# Designing a minibinder for a Zn-dependent protease

The target is a Zn-dependent protease, or possibly one domain of it.

Target sequence: MIRISREEFEEAVDDALDSLPEEVARTIAESNVAILIQEEPTPEQSGGSELLGLYEGIPLDQRSVFQGYAQPDRIFIFRGPLQRHASSREHLVEEIAVTVLHEIGHLFGISDARLHELGWG

Starting binder: SKYGLSPEELREIKRRIRRRLEDVSRRIKEGGDHRERIRRLARAFMRILRRFGISRNDLYNIIAEVAREEGYPAIEILQILAVAYFLVIKAEQ

Modelled complex:
Amino acid sequence: MIRISREEFEEAVDDALDSLPEEVARTIAESNVAILIQEEPTPEQSGGSELLGLYEGIPLDQRSVFQGYAQPDRIFIFRGPLQRHASSREHLVEEIAVTVLHEIGHLFGISDARLHELGWG
Amino acid sequence: SKYGLSPEELREIKRRIRRRLEDVSRRIKEGGDHRERIRRLARAFMRILRRFGISRNDLYNIIAEVAREEGYPAIEILQILAVAYFLVIKAEQ
Repeated sequence: MIRISREEFEEAVDDALDSLPEEVARTIAESNVAILIQEEPTPEQSGGSELLGLYEGIPLDQRSVFQGYAQPDRIFIFRGPLQRHASSREHLVEEIAVTVLHEIGHLFGISDARLHELGWG
Repeated sequence: SKYGLSPEELREIKRRIRRRLEDVSRRIKEGGDHRERIRRLARAFMRILRRFGISRNDLYNIIAEVAREEGYPAIEILQILAVAYFLVIKAEQ
């Protein structure tokens, strides 16, 4: 198990977001999605299994123009599971980035099956 | 000279990208094992970066331009850019 401080974990998530293409980053900012670091998934979130990240919301390709009061979409990045998954500090930073990109893929309406084929977990 | 490229160079880059866009869009939407096609696509993007000396951000901007020229909806352009981003990052490892 690899452990880094919460602040170091937050920095790795921010770095992953900062590396995105400009048009993607602008769209994420405009979508008002909340990116949340949570220590452990709840049983309702994970269904009892180890989960690295989670997207909750309505993907951009499925939104109605009249969804003005819907709660912001939420992307969860799970610190405990990621630290347990990683084999080195460098591997942890890479897995954080992959997990962030995976959940952003869901925001854009890319299915789990497709993300897996592209190497996003 | 947009992106530090001659008009001829930009036209050639766009031609290479256009050849790949339908393949990228289809792969986003379809299932199945496409790993070798994904590798070839990644190599094609990396060759553009190296051959023409542009940055990754320049490549992403040109991909977006071509996708808009080809009439892709905004959400599909974002999907294509996300795929291109991952392919380039993975190819550099």

Every structure and effect on binding here is a computed prediction, presumably a reasonable guess, and none has been measured.

## 1. R26D/I77S

Binder R26 has no steady target contact, and I77 only grazes target E23. What does R26D/I77S do?

The candidate ranks lower, so the starting binder remains the working design. No reliable bound arrangement emerges, and the sparse original contacts do not explain why.

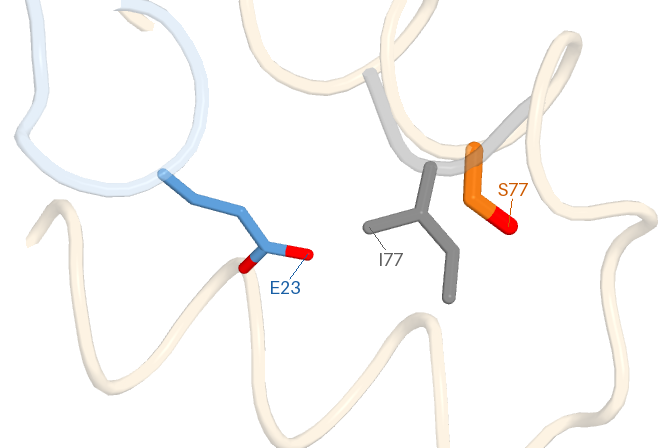
I77S is overlaid on the earlier pose beside target E23, with the old side chain gray, the new one orange and target residues blue. In every panel, a dashed line is a polar contact in that particular model; the text counts only contacts that most of the models share.

## 2. Q79M/F86T

On binder helix 4, Q79 rests against target F108 and hydrogen-bonds to its backbone, while F86 touches target W120. How does Q79M/F86T fare?

The pair is predicted to be deleterious, and the binder's placement becomes uncertain. Losing the hydrogen-bonding amide, the aromatic ring or both could be responsible.

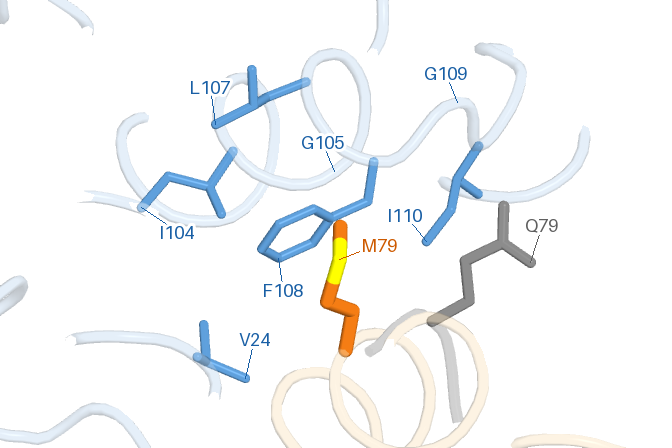
Q79M is overlaid on the earlier pose near target F108, G109 and I110.

## 3. R27I/K90E

Binder R27, in helix 1, makes a backbone hydrogen bond to target R114, and K90, in helix 4, brushes target L118 and G119. What follows from R27I/K90E?

The modelled interface improves greatly, and this becomes the working design. I27 lies against target R114, and E90 against target G119. In a binder loop, G32 and H34 gain backbone hydrogen bonds to target R114 and E117, respectively. Less positive charge near R114 may let the loop settle, though neither mutation is tested alone.

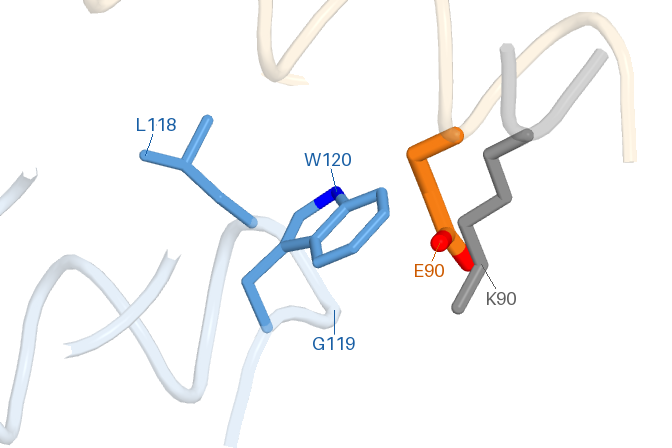
K90E is shown with target L118, G119 and W120.

## 4. Q79R

Binder Q79 now touches target D61 and F108, hydrogen-bonding to both. How does Q79R compare?

It ranks far lower. Arginine forms a salt bridge with target D61 and keeps the backbone bond to F108, but no longer packs against that residue. The site probably fits the shorter glutamine better, despite the attractive charge pairing.

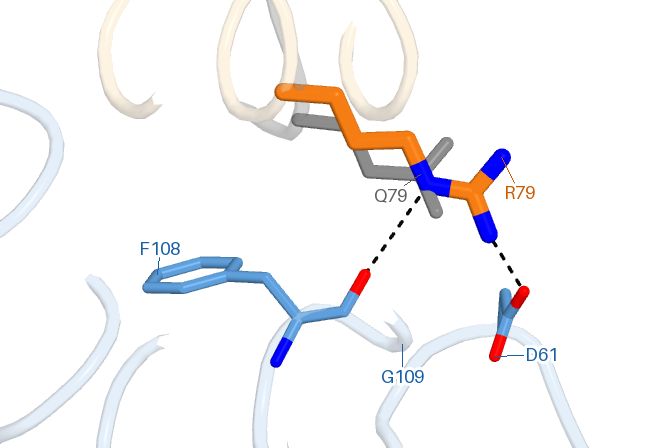
Q79R appears beside target D61, F108 and G109.

## 5. L78V/A82R/Q93M

In helix 4, binder L78 nestles among target E23, V24, T27 and F108, while A82 skims target V24 and I110. The binder's terminal Q93 grazes target W120. What comes of L78V/A82R/Q93M?

The set is expected to hurt badly, leaving no dependable pose. Shortening the leucine or placing a charge among nonpolar residues could each disrupt packing.

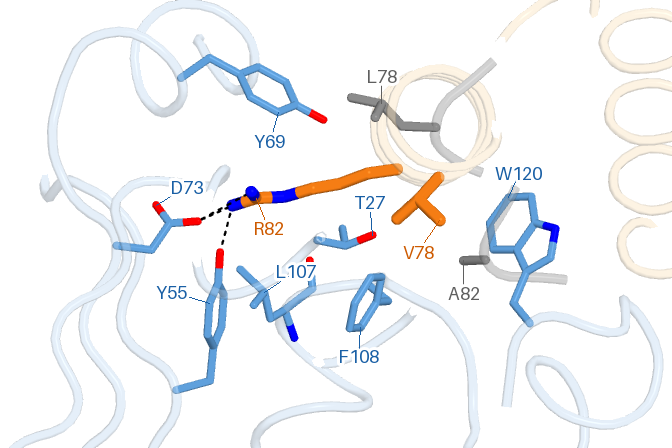
L78V and A82R are drawn with target residues including T27, F108 and W120.

## 6. R35K/L78H

Binder R35, in helix 2, leans on target E117, and L78 occupies the patch around target V24 and F108. Does R35K/L78H change the ranking?

The candidate falls far below the working design. K35 keeps its contact, while H78 hydrogen-bonds to target T27 but loses V24. A polar ring seems a poor substitute for leucine here, although the lysine may also contribute.

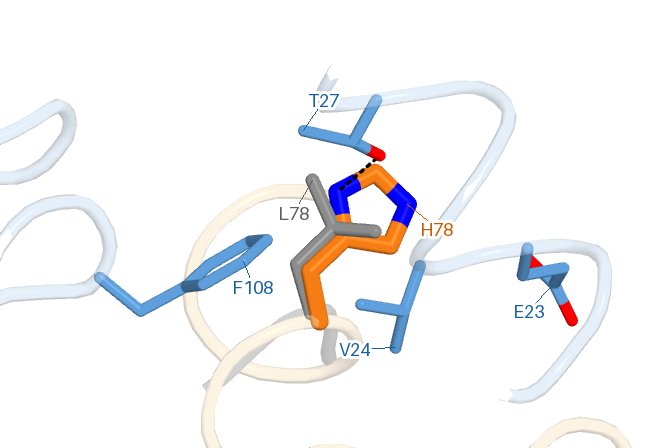
L78H sits among target E23, V24, T27 and F108.

## 7. H34S/Y85F

Binder H34 touches target R114 and makes a backbone bond to E117. Y85, on helix 4, covers target S19, L20, P21 and L101, hydrogen-bonding to S19. What happens with H34S/Y85F?

The modelled interface deteriorates. F85 preserves the packing but lacks the bonding hydroxyl, S34 has no steady contact, and nearby binder residues release target R114. Either site could account for the decline.

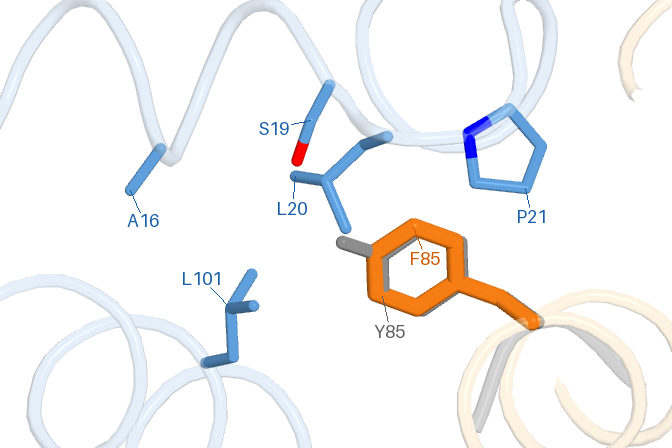
Y85F is shown against target S19, L20, P21 and L101.

## 8. H34K

What if binder H34, which contacts target R114 and E117, changes alone through H34K?

This is predicted to be deleterious. Lysine forms a salt bridge with target E117 but brings positive charge close to R114, which loses its contacts with binder I27 and G32. Repulsion and a disturbed loop plausibly outweigh the new attraction.

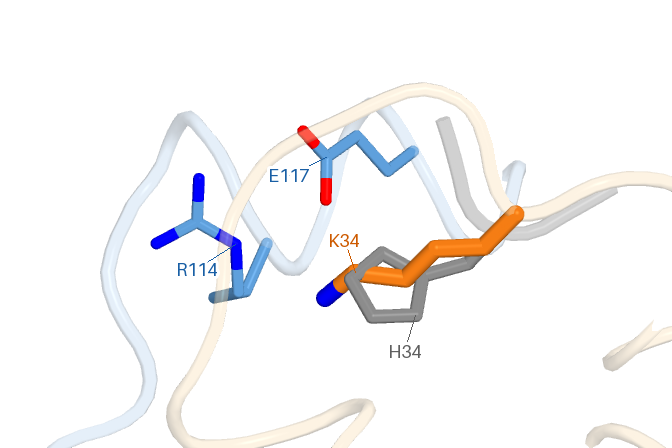
H34K appears near target R114 and E117, with the old binder overlaid on the new pose.

## 9. A64I

Binder A64, in helix 3, scarcely reaches target E23. How does the larger side chain of A64I do?

It is expected to hurt considerably. I64 presses against target E23, while binder L78 loses target V24. The added bulk may disturb more valuable packing nearby.

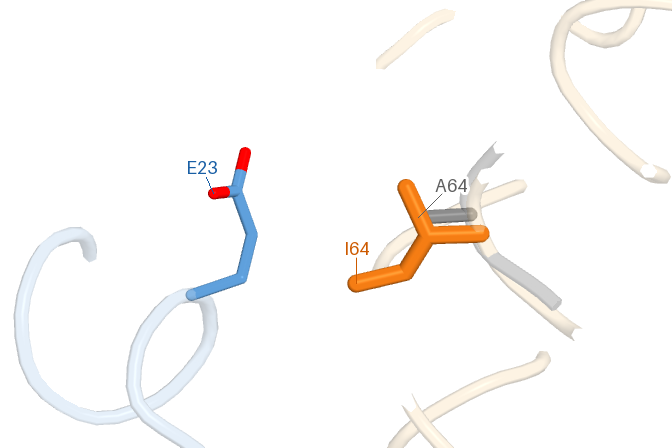
A64I is drawn beside target E23.

## 10. H34Y/Y85G

Binder H34 engages target R114 and E117, and Y85 spans target S19 to P21 and L101. Where does H34Y/Y85G rank?

It ranks lower. Neither new residue holds a steady contact, the binder shifts, and its R68 loses a salt bridge to target E23. Glycine removes a broad packing surface and may loosen the helix, but its effect cannot be separated from the loop change.

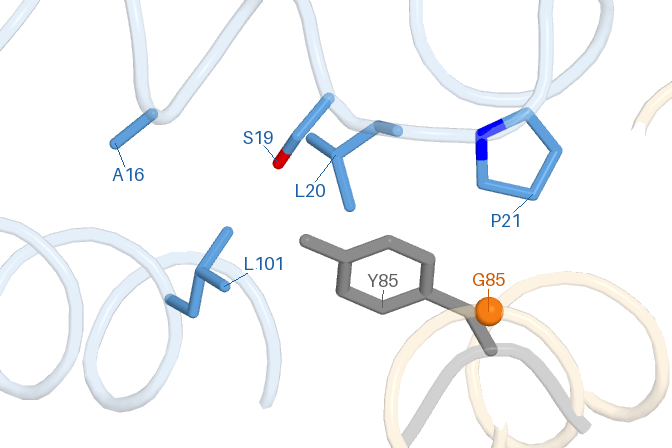
Y85G is shown with target S19, L20, P21 and L101.

## 11. A82L

Binder A82 makes only glancing contact with target V24 and I110. How does the larger side chain of A82L do?

It is predicted to be strongly beneficial and joins the working design. Leucine reaches target I104, F108 and I110. It probably fills a hydrophobic space that alanine leaves empty, outweighing some lost packing at neighboring binder positions.

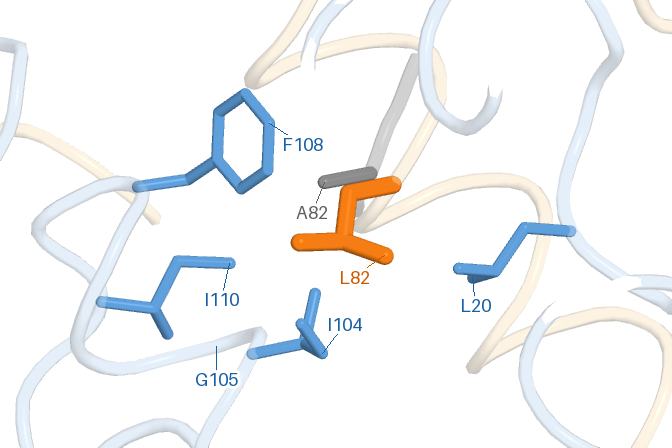
A82L lies among target L20, I104, G105, F108 and I110.

## 12. R68N/F86L

Binder R68, in helix 3, pairs with target E23, while F86 now contacts target L101, L115, L118 and W120. What does R68N/F86L bring?

The modelled interface deteriorates sharply. N68 loses the salt bridge, and L86 gives up target L115 and L118, though it makes a backbone bond to W120. Both lost charge pairing and reduced packing may matter.

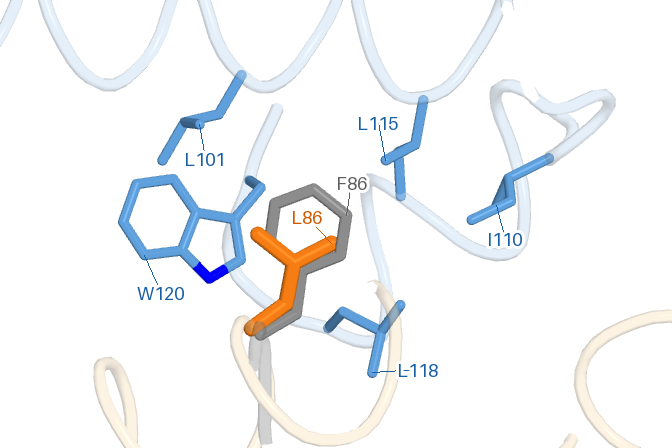
F86L appears with target L101, L115, L118 and W120.

## 13. G32Y/Y60V

Binder G32 bonds through its backbone to target R114, and Y60, in helix 3, rests on target P21. What is the effect of G32Y/Y60V?

The candidate ranks far lower and cannot be placed with confidence. The loop may need glycine's flexibility, or the target proline may favor an aromatic partner.

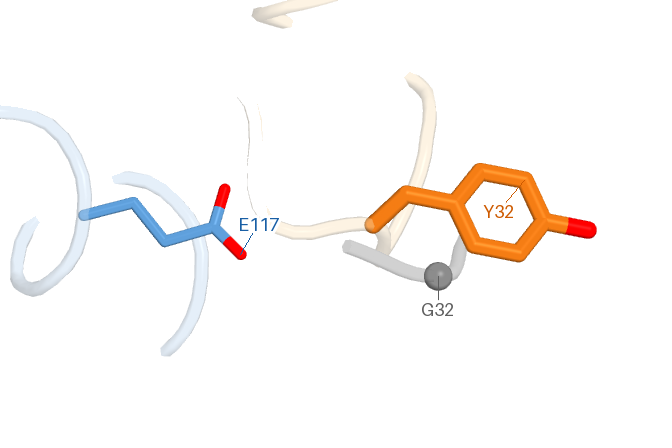
G32Y is drawn with target E117.

## 14. I27D/D33Y/F86V

Binder I27 touches target R114, loop residue D33 sits near the like-charged target E117, and F86 fills the patch by target W120. How does I27D/D33Y/F86V fare?

It is predicted to be strongly deleterious. D27 makes a backbone bond to target R114 and Y33 meets target E117, but binder G32 and H34 lose their bonds. V86 no longer reaches target L101 or L115. These losses likely outweigh any relief of repulsion.

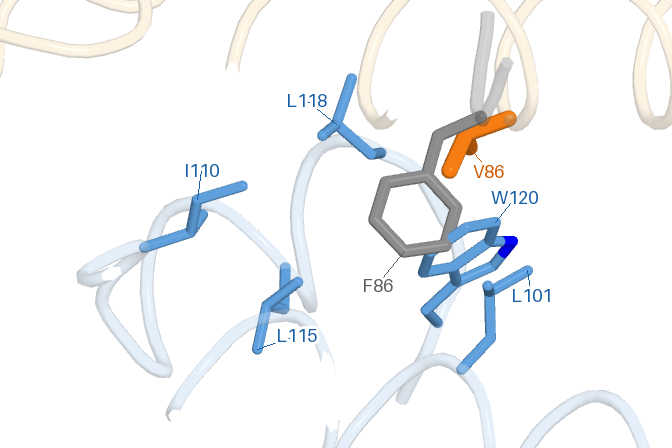
F86V is shown among target L101, L115, L118 and W120.

## 15. R35H/R68M

Binder R35 lies against target E117, and R68 forms a salt bridge with target E23. What happens when R35H/R68M replaces both arginines?

The change is expected to hurt greatly. H35 retains its contact, whereas M68 has no steady partner. As with R68N, the missing salt bridge is a likely cause, though neither candidate isolates it.

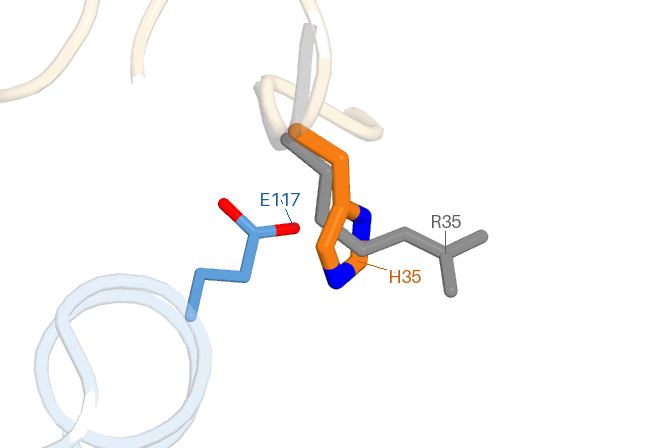
R35H appears beside target E117.

## 16. L78M/L82F

Binder L78 contacts target E23, V24, T27 and F108, and L82 contacts target I104, F108 and I110. How does the equally nonpolar pair L78M/L82F compare?

It ranks lower. M78 keeps the same partners and F82 adds target L20 and G105, but binder L81 and F86 lose target P21 and L115, respectively. The ring may overfill the site, or methionine may fit less snugly.

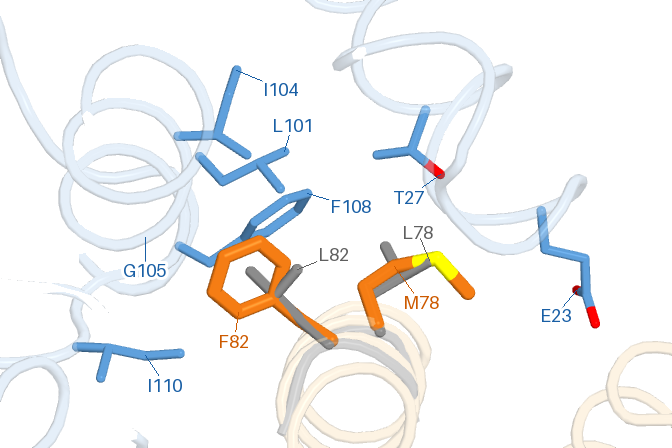
L78M and L82F are drawn with target T27, I104, F108 and I110.

## 17. D33I/L81F/F86R

Binder D33 lies near target E117, L81 on helix 4 touches target P21, E23 and V24, and F86 sits among target leucines and W120. What does D33I/L81F/F86R do?

The modelled interface deteriorates markedly, and the binder shifts. I33 grazes target H116, F81 moves toward target S19 and L101, and R86 leaves the leucines to bond with target G119's backbone. A charge probably suits that hydrophobic patch poorly, though the other mutations may share the blame.

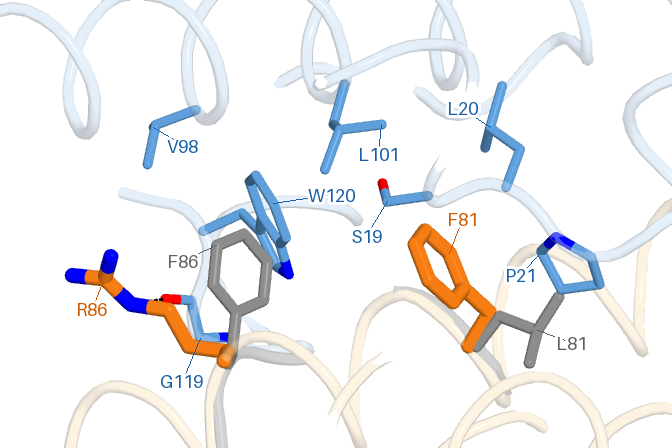
L81F and F86R appear with target S19, L101, G119 and W120, with the old binder overlaid on the new pose.

## 18. I27Y/Q79W/F86Y

Binder I27 touches target R114, Q79 bonds to target D61 and F108, and F86's partners include target L115. Where does I27Y/Q79W/F86Y land?

It ranks far lower. Y27 hydrogen-bonds to target R114, and Y86 to the backbone of target L118 and G119. However, Y86 loses target L115, W79 loses the bond to target D61, and binder G32 and H34 release R114. The bulkier residues may make their new bonds at the expense of a better fit.

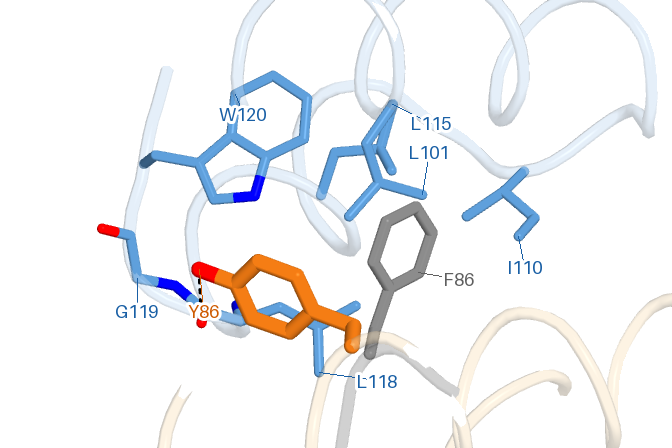
F86Y is shown with target L115, L118, G119 and W120.

## 19. L87I/I89R/E90K

Near the end of helix 4, binder L87 touches target L118, I89 touches target W120, and E90 now only brushes target L118 to W120. What follows from L87I/I89R/E90K?

The set is expected to help and enters the working design. I87 keeps its contact, R89 adds a hydrogen bond to target S19 while retaining W120, and the restored K90 rests on target G119. Arginine's long stem and polar tip may suit this edge, but no mutation can be credited alone.

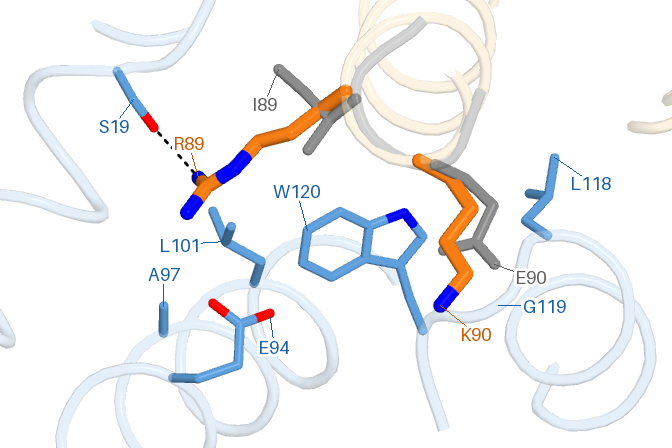
I89R and E90K are drawn with target S19, E94, G119 and W120.

## What this target wants

The best design overall carries R27I/A82L/L87I/I89R, with position 90 back to lysine, and ranks far higher than the start, with a confidently predicted interface.

Its sequence: SKYGLSPEELREIKRRIRRRLEDVSRIIKEGGDHRERIRRLARAFMRILRRFGISRNDLYNIIAEVAREEGYPAIEILQILLVAYFIVRKAEQ

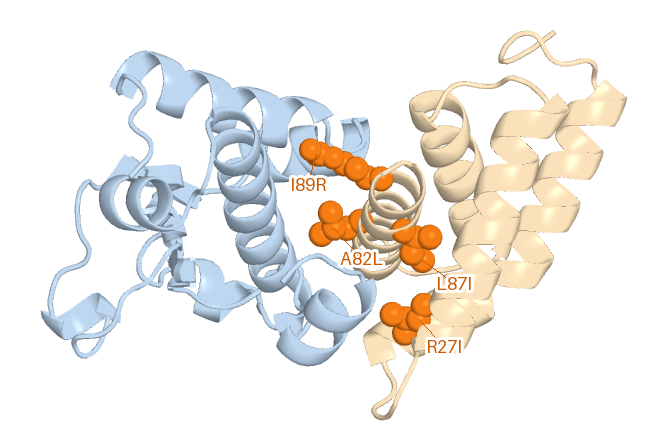
The whole complex shows the target in pale blue and the binder in pale orange, with side chains that differ from the start as orange spheres.

The predictions favor a closely fitted hydrophobic face on binder helix 4. Leucine at 82, against target I104, F108 and I110, has the clearest support. Combined mutations also argue for keeping binder L78 and L81 and the aromatic rings of Y85, F86 and, on helix 3, Y60.

Around that face, they favor specific polar partners: binder Q79 with target D61 and the F108 backbone, R68 with target E23, and possibly R89 with target S19. Near target R114 and E117, the best candidates have isoleucine at binder position 27 and keep G32 and H34 in the loop.

On the binder, they discourage lysine at 34, arginine at 79 and extra bulk at 64, and, less directly, polar, shortened or oversized side chains in the hydrophobic face. A new salt bridge or hydrogen bond often fails to improve the modelled interface when existing packing is lost with it.